# Designing a minibinder for the Seizure 6-like protein 2 CUB domain

The target is the CUB domain of mouse Seizure 6-like protein 2.

Target sequence: CGGTIHNATLGRIVSPEPGGAAGPNLTCRWVIEAAEGRRLHLHFERVSLDEDNDRLMVRSGGSPLSPVIYDSDMDDVPERGLISDAQSLYVELLSETPANPLLLSLRFEAF

Starting binder sequence: GYEVRVPGLRAADFSGAEIRTFVRKAPSGRLIVTLILIYPDGTVVIRQLKMENPEALGESRAEMIARIEKRARRVLTDADEEVQAAKRAQ

The predicted pose of the binder on its target:
């Protein structure tokens, strides 16, 4: 799971993926990069996480040092989604034991 | 709300900060857990979590405290890192 999406326009990040990794301590990291000068809107289509074992973080920027704009430990799922202030979003899903059922579907759109 | 002792959250793990943990029930029935880091230099950091009500999960007090410790540790670790980074930048 994870990876970089270059020249992003419209798409989805999903977990679990068909044929995805199984086992404890799952870590998925996505970088969504829109074209220069564009920004990203991230919609929370489906989020079913175990509050004890899973953590979803979203940062505005393309790195793990970019500013946090969403942390599932402290923030409710935003009804209107998230908007980057940069051309990239960094999305990280941590799961200590794949919860039954973990379901993540985030839709992104460059604008 | 009321204070809860969480012995697993030790000052040595958070740069010497005292950790205080408070729990109250939200109108929704879920718990709001307030975490306070109090550093020796007087710096205070506050974070909040929402958790499922232990009665809804049928869990014991010990199980509730274990869930609080786990959730709190990852949030407070991040918070402590932010504080130390800010102090280095000064």
């Amino acid at each position: 799971c994870g990876g970089t999406i270059h020249n992003a326009t419209l798409g989805r990040i999903v977990s679990p993926e068909p044929g995805g990794a199984a086992g404890p301590n799952l870590t998925c990291r996505w970088v969504i990069e829109a074209a220069e000068g564009r920004r990203l809107h991230l919609h929370f289509e489906r989020v079913s996480l175990d509050e004890d074992n899973d953590r979803l973080m979203v940062r505005s920027g393309g790195s793990p040092l970019s500013p946090v704009i969403y942390d599932s430990d402290m923030d409710d799922v935003p009804e209107r989604g998230l908007i980057s202030d940069a051309q990239s979003l960094y999305v990280e899903l941590l799961s200590e034991t794949p919860a039954n059922p973990l379901l993540l579907s985030l839709r992104f759109e460059a604008f | 709300g009321y204070e809860v002792r969480v012995p697993g959250l030790r000052a040595a793990d958070f740069s010497g900060a005292e950790i205080r943990t408070f729990v109250r029930k939200a109108p929704s029935g879920r718990l709001i857990v307030t975490l306070i880091l109090i550093y020796p230099d007087g710096t205070v950091v506050i974070r909040q979590l929402k958790m499922e009500n232990p009665e809804a999960l049928g869990e014991s007090r010990a199980e509730m405290i274990a869930r609080i410790e786990k959730r709190a540790r990852r949030v407070l670790t991040d918070a402590d890192e932010e504080v130390q980074a800010a102090k280095r930048a000064q």

All structures and binding outcomes here are computed predictions, not measurements.

## The binder's helix and strands

Mutant 1 makes the swaps R30Y and R71Y in the starting binder, our baseline. Both arginines form salt bridges with target Glu51, and Arg71 also pairs with target Asp73. Do the swaps help or hurt binding?

Result: They hurt predicted binding badly. No reliable binding arrangement emerges, probably because neutral tyrosines cannot replace positive charges facing acidic residues.

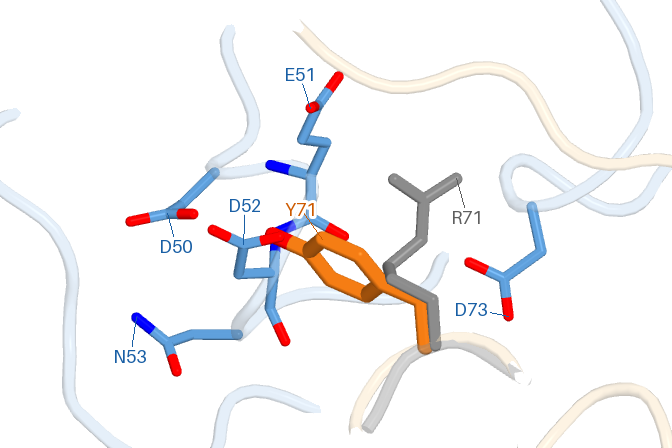
R71Y laid onto the baseline pose near target Glu51 and Asp73, with the old side chain gray, the new one orange and target residues blue. Here and below, any dashes link polar atoms that lie close in one sampled model; a bond that most other predictions lack is treated as absent in the text.

Mutant 2 combines R74N and D78S. Binder Arg74 hydrogen-bonds to the target backbone at Glu51, Asp52 and Asp54 and pairs with target Asp73, while binder Asp78 pairs with target Arg55. Is this a gain-of-binding variant?

Result: No, predicted binding drops sharply, and the binder's placement becomes uncertain. Asparagine likely lacks the reach and charge for Arg74's network, though either swap could contribute.

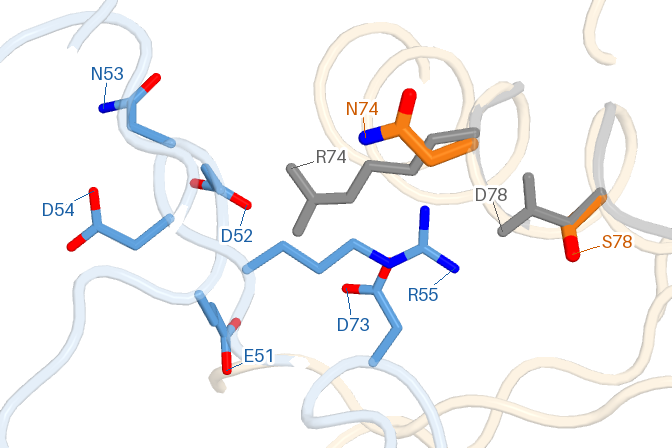
R74N and D78S laid onto the baseline pose near target Asp52, Asp54, Arg55 and Asp73.

Mutant 3 carries L49K, in the binder's third strand, where leucine only grazes target Asp73. Does this favour binding or disfavour it?

Result: It strongly disfavours modelled binding, leaving no convincing complex. So faint an original contact does not explain the loss.

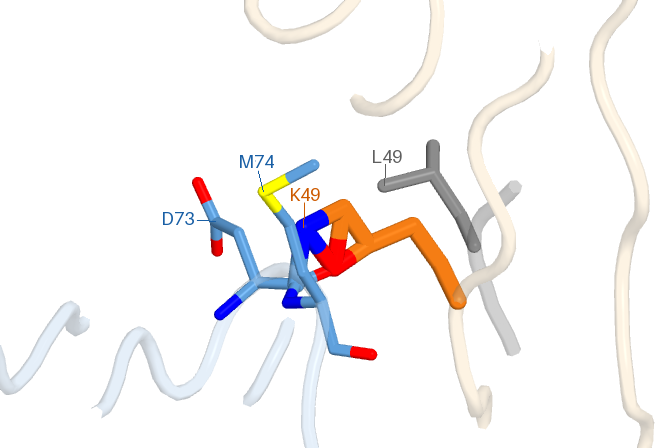
L49K beside target Asp73 and Met74.

## The binder's loop

Mutant 4 introduces P54R at a loop proline with no consistent target contact. Would adopting it improve our hit?

Result: Yes, a large predicted improvement, and it becomes the baseline. Arg54 forms a salt bridge with target Asp52. Binder Arg30 also gains one with target Asp76, and the backbones of binder Lys50 and target Asp73 hydrogen-bond. A long, positive side chain plausibly suits this acidic target loop.

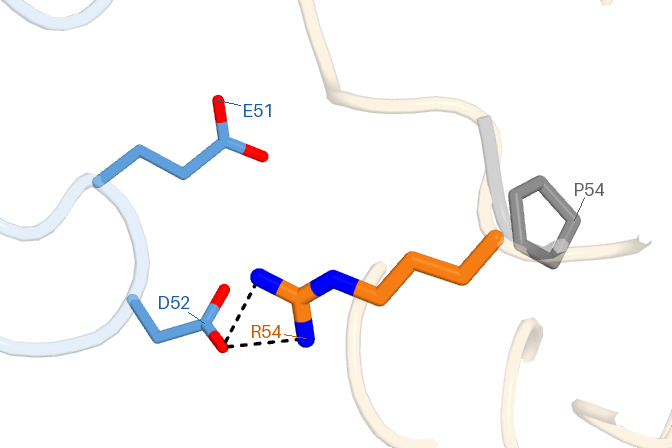
P54R beside target Glu51 and Asp52.

Mutant 5 carries E52Y. Binder Glu52 makes a backbone hydrogen bond to target Glu51, with their negative charges close together. True or false: the swap boosts affinity?

Result: False; predicted affinity goes down. Tyr52 keeps the hydrogen bond and rests against target Glu51, while binder Arg67 settles against target Asp52. These seemingly favourable contacts leave the decline unexplained.

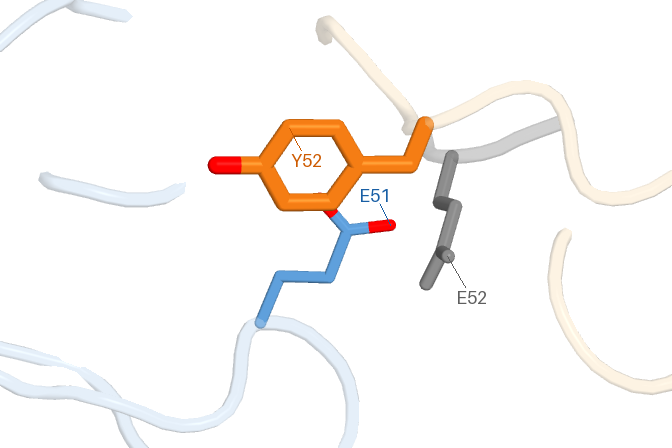
E52Y beside target Glu51.

Mutant 6, R54Y, replaces the loop arginine that pairs with target Asp52. Does it leave binding intact?

Result: No, it impairs computed binding. Tyr54 finds no lasting partner, and binder Lys50 loses its backbone bond to target Asp73. This suggests that arginine's advantage involves more than removing proline.

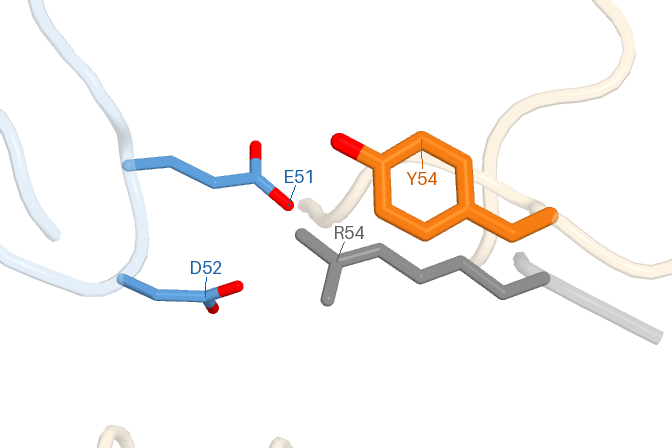
R54Y beside target Glu51 and Asp52.

## Along the helix, third strand and loop

Mutant 7 pairs V75Y with D78W on the helix. Val75 lies against target Asp73, while Asp78 pairs with target Arg55 but sits near the like-charged target Asp71. Do these swaps help or hurt?

Result: They hurt greatly in the prediction, which finds no dependable fit. Two large rings may crowd this helix face.

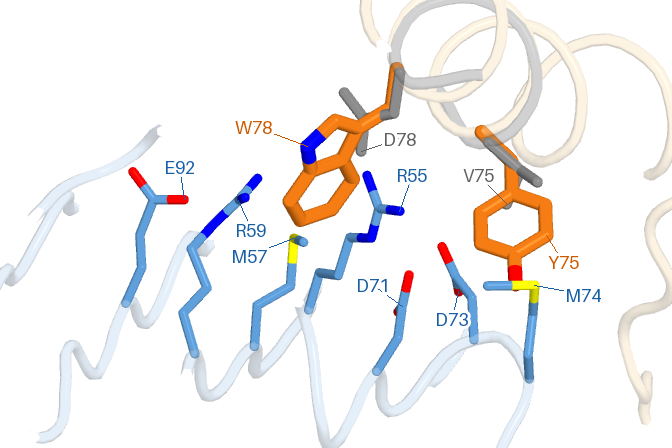
V75Y and D78W laid onto the baseline pose near target Arg55, Asp71, Asp73 and Met74.

Mutant 8 joins Q48Y and R54K. Binder Gln48, in the third strand, brushes target Met74, and Arg54 pairs with target Asp52. Should we expect a gain of binding?

Result: No, it is predicted to lose binding. Lys54 keeps the salt bridge, Tyr48 skims target Asp73 and Met74, and binder Leu49 and Arg67 gain packing. The contacts offer no clear cause.

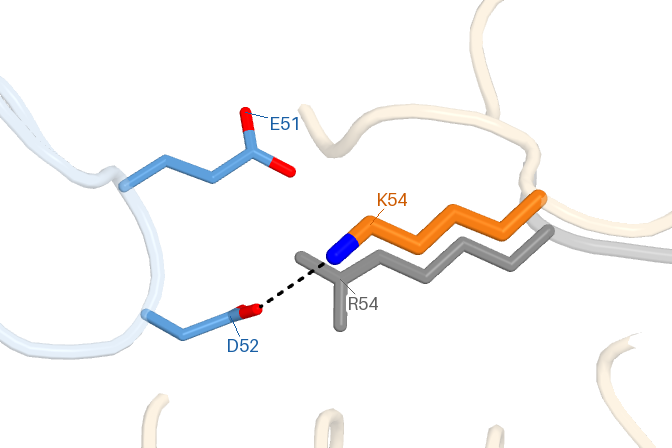
R54K beside target Glu51 and Asp52.

Mutant 9 makes the helix swaps K70N and D78W. Lys70 hydrogen-bonds to the target's Asn53 and Asp52 backbone and pairs with its Glu96; Asp78 pairs with target Arg55. Is binding favoured or disfavoured?

Result: Heavily disfavoured in the model, with no settled placement. Losing lysine's charge, adding tryptophan's bulk, or both could be responsible.

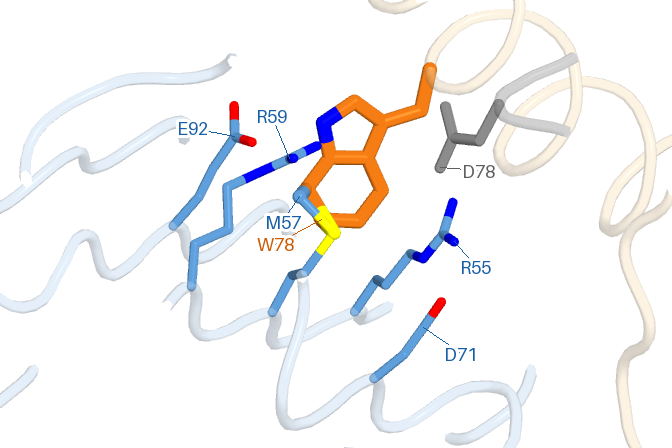
D78W near target Arg55, Met57, Arg59 and Asp71.

Mutant 10 combines M51R in the third strand with R67N in the helix. Met51 hardly meets target Glu51, whereas Arg67 forms salt bridges with target Glu51 and Asp52. Would this improve on the baseline?

Result: No, a major predicted setback, without a trustworthy complex. Perhaps an arginine on the strand cannot stand in for one on the helix, or M51R is disruptive itself.

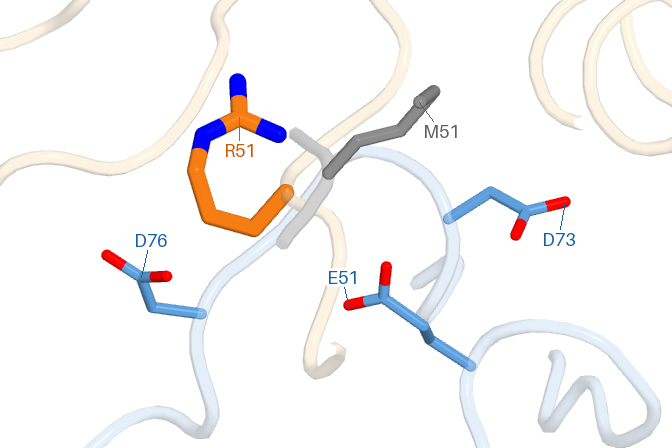
M51R laid onto the baseline pose near target Glu51, Asp73 and Asp76.

Mutant 11 carries R67H and R71K. Binder Arg67 pairs with target Glu51 and Asp52, while Arg71 engages both the charges and the backbone of target Glu51 and Asp73. True or false: these swaps raise affinity?

Result: False; computed affinity falls steeply. His67 hydrogen-bonds to and leans on target Asp52, and Lys71 retains only the salt bridge to target Asp73. Binder Lys70 also loses its bond to the target backbone. Arginine's broad, charged tip probably bridges partners that these replacements cannot.

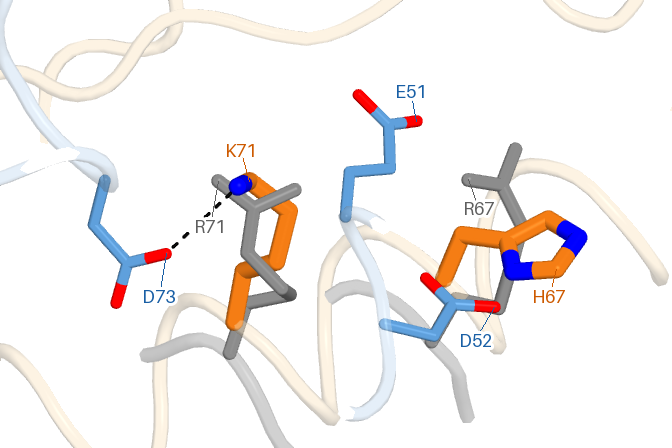
R67H and R71K beside target Glu51, Asp52 and Asp73.

Mutant 12 makes Q48Y alone, replacing the glutamine that brushes target Met74. Does binding stay intact?

Result: No, modelled binding weakens. Tyr48 remains peripheral, while neighbouring binder Arg47 loses its packing against target Met74, a possible cause. Q48Y could therefore account for mutant 8's decline, leaving the effect of R54K unresolved.

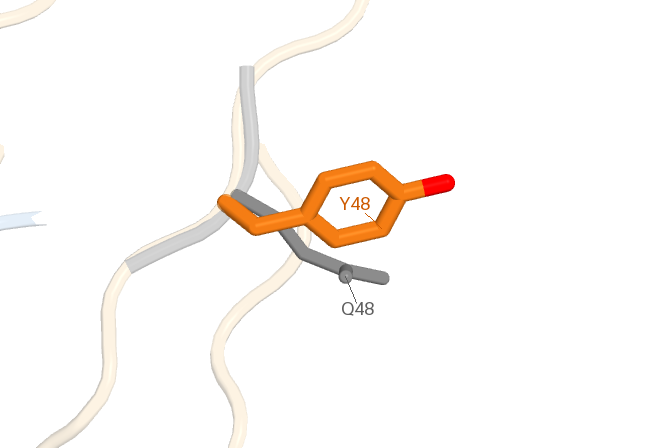
Q48Y, with no target residue near enough to draw.

Mutant 13 combines V33A and D78T. Val33, in the binder's second strand, has no regular target contact; Asp78 pairs with target Arg55 close to target Asp71. Do the swaps help or hurt?

Result: They help predicted binding greatly, and both join P54R in the baseline. Thr78 hydrogen-bonds to target Arg55. Binder Leu49 and Arg74 gain packing against target Asp73, and binder Lys50 against target Met74, although binder Arg71 loses its bond to the target's Asp73 backbone. Threonine may ease charge repulsion while keeping a polar contact, and alanine may let the fold adjust, but neither swap is tested alone.

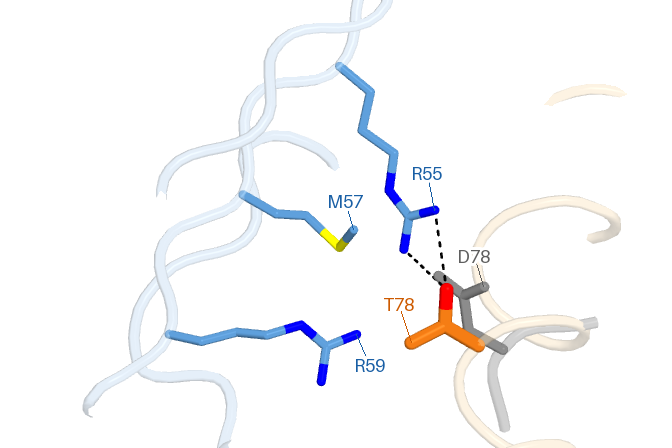
D78T near target Arg55, Met57 and Arg59.

## Around the target's acidic loops and Arg55

Mutant 14 carries R54N and R71N. In this baseline, Arg54 pairs with target Glu51 and Asp52, and Arg71 with target Glu51 and Asp73. Does this count as a gain-of-binding variant?

Result: No, predicted binding is far weaker, with no clear docking position. Short, neutral asparagines presumably cannot hold this acidic cluster.

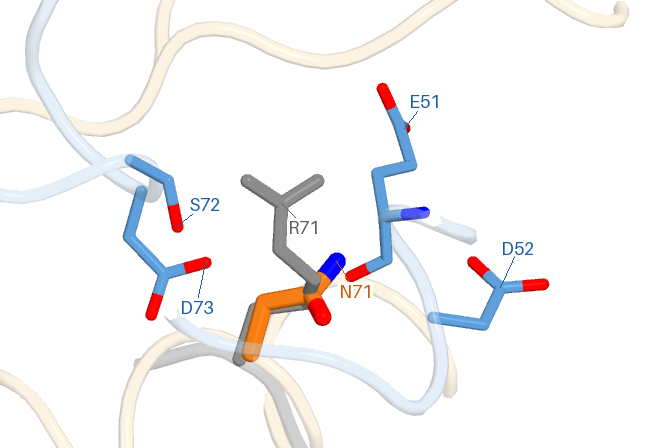
R71N laid onto the baseline pose near target Glu51, Asp52 and Asp73.

Mutant 15 makes R74K and T78L on the helix. Arg74 bonds to the target backbone at Glu51, Asp52 and Asp54 and lies against target Arg55 and Asp73; Thr78 hydrogen-bonds to target Arg55. Does the pair favour binding?

Result: It strongly disfavours computed binding, and the interface is unresolved. Lysine keeps the charge but offers less scope for hydrogen bonding, and leucine's side chain offers none. Either shortfall might matter.

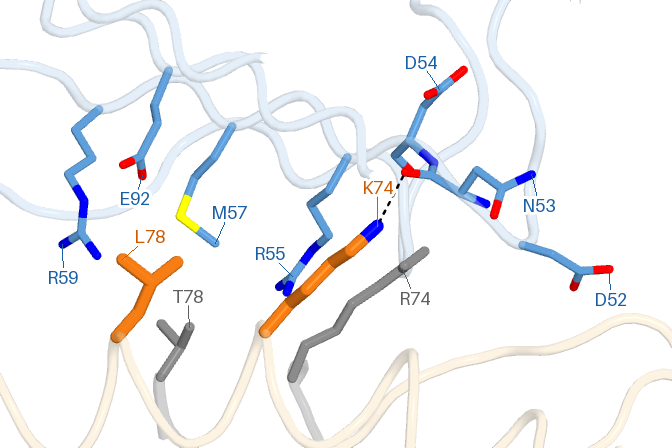
R74K and T78L near target Asp52, Asp54, Arg55 and Met57.

Mutant 16 combines K50R and R74L. Binder Lys50 contacts target Asp73, Met74 and Asp76 from the third strand, while Arg74 holds the backbone network just described. Would this make a better hit?

Result: No, a severe predicted setback, with no credible bound arrangement. Leucine cannot reproduce Arg74's polar contacts, a likely explanation, although K50R's share is unknown.

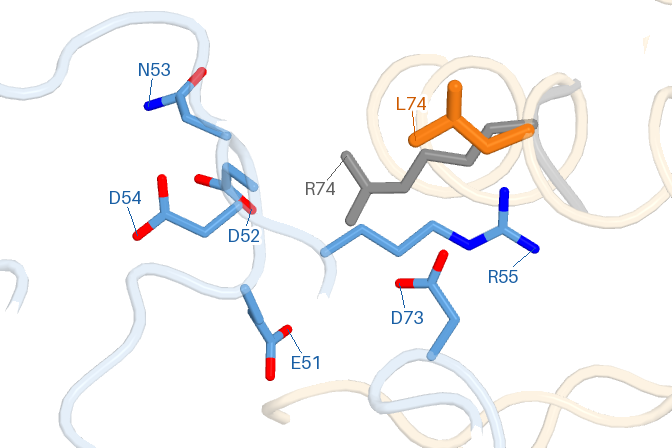
R74L laid onto the baseline pose near target Asp52, Asp54, Arg55 and Asp73.

Mutant 17 introduces E52R and A85R. Binder Glu52 makes its backbone bond to the like-charged target Glu51, and Ala85, late in the helix, has no stable target partner. True or false: affinity rises?

Result: False; predicted affinity stays about level, so the baseline stands. Arg52 keeps the bond and rests against target Glu51, while Arg85 meets target Leu65. Neither forms a salt bridge, which may be why the added charge brings no clear gain.

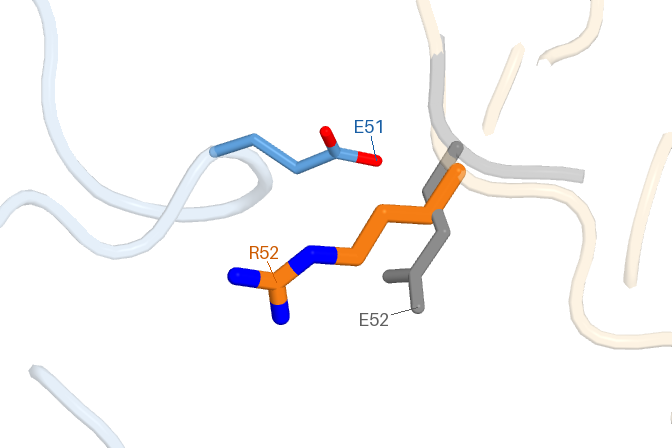
E52R beside target Glu51.

Mutant 18 carries Q48R and R74Y. Gln48 lightly touches target Asp73 and Met74, while Arg74 grips the target backbone and pairs with target Asp73. Is binding left intact?

Result: No, modelled binding is badly impaired, and the binder cannot be placed reliably. Tyrosine probably suits Arg74's polar site poorly, though Q48R may contribute.

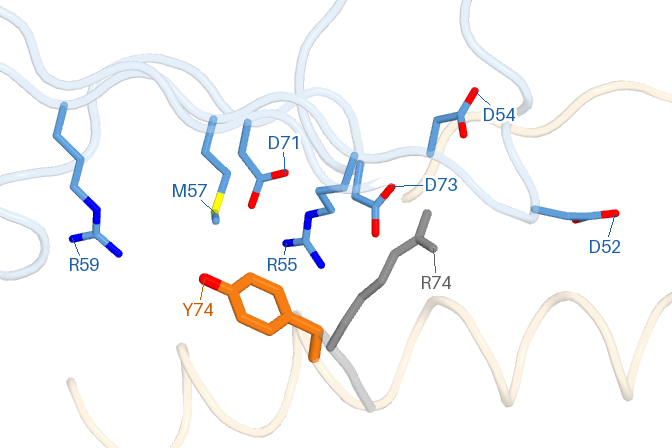
R74Y near target Asp52, Asp54, Arg55 and Asp73.

## The whole interface

The best design is mutant 13, carrying V33A, P54R and D78T. It is predicted to bind far better than the starting binder, through a confidently modelled interface.

Final binder sequence: GYEVRVPGLRAADFSGAEIRTFVRKAPSGRLIATLILIYPDGTVVIRQLKMENREALGESRAEMIARIEKRARRVLTTADEEVQAAKRAQ

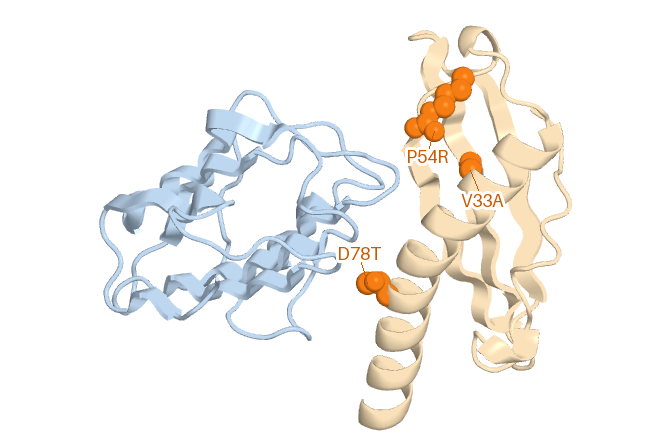
The final complex, with the target pale blue, the binder pale orange and the side chains changed by V33A, P54R and D78T as orange spheres.

The predictions favour long, positive side chains placed to reach the target's acidic loops, especially its Glu51, Asp52 and Asp73. Binder Arg54, Arg67, Arg71 and Arg74 supply these, with the last two also bonding to the target backbone. Arg54 has the cleanest support, outperforming both proline and tyrosine in single swaps. Every mutant replacing one of the other three fares far worse, though always with a second swap present.

Around this centre, binder Lys70 pairs with target Glu96, and binder Arg30 and Lys50 with target Asp76. Binder Arg47, Leu49 and Val75 provide packing over target Asp73 and Met74. Opposite target Arg55, the favoured design has a small, neutral, polar threonine at position 78, accompanied by alanine at 33.

The predictions argue against replacing the central arginines, putting lysine at binder position 49, or putting tyrosine at 48, 52 or 54. Bulky residues at 75 and 78 also look risky, on the evidence of paired swaps. Extra positive charge alone is not enough: it appears to pay where it can reach an acidic partner.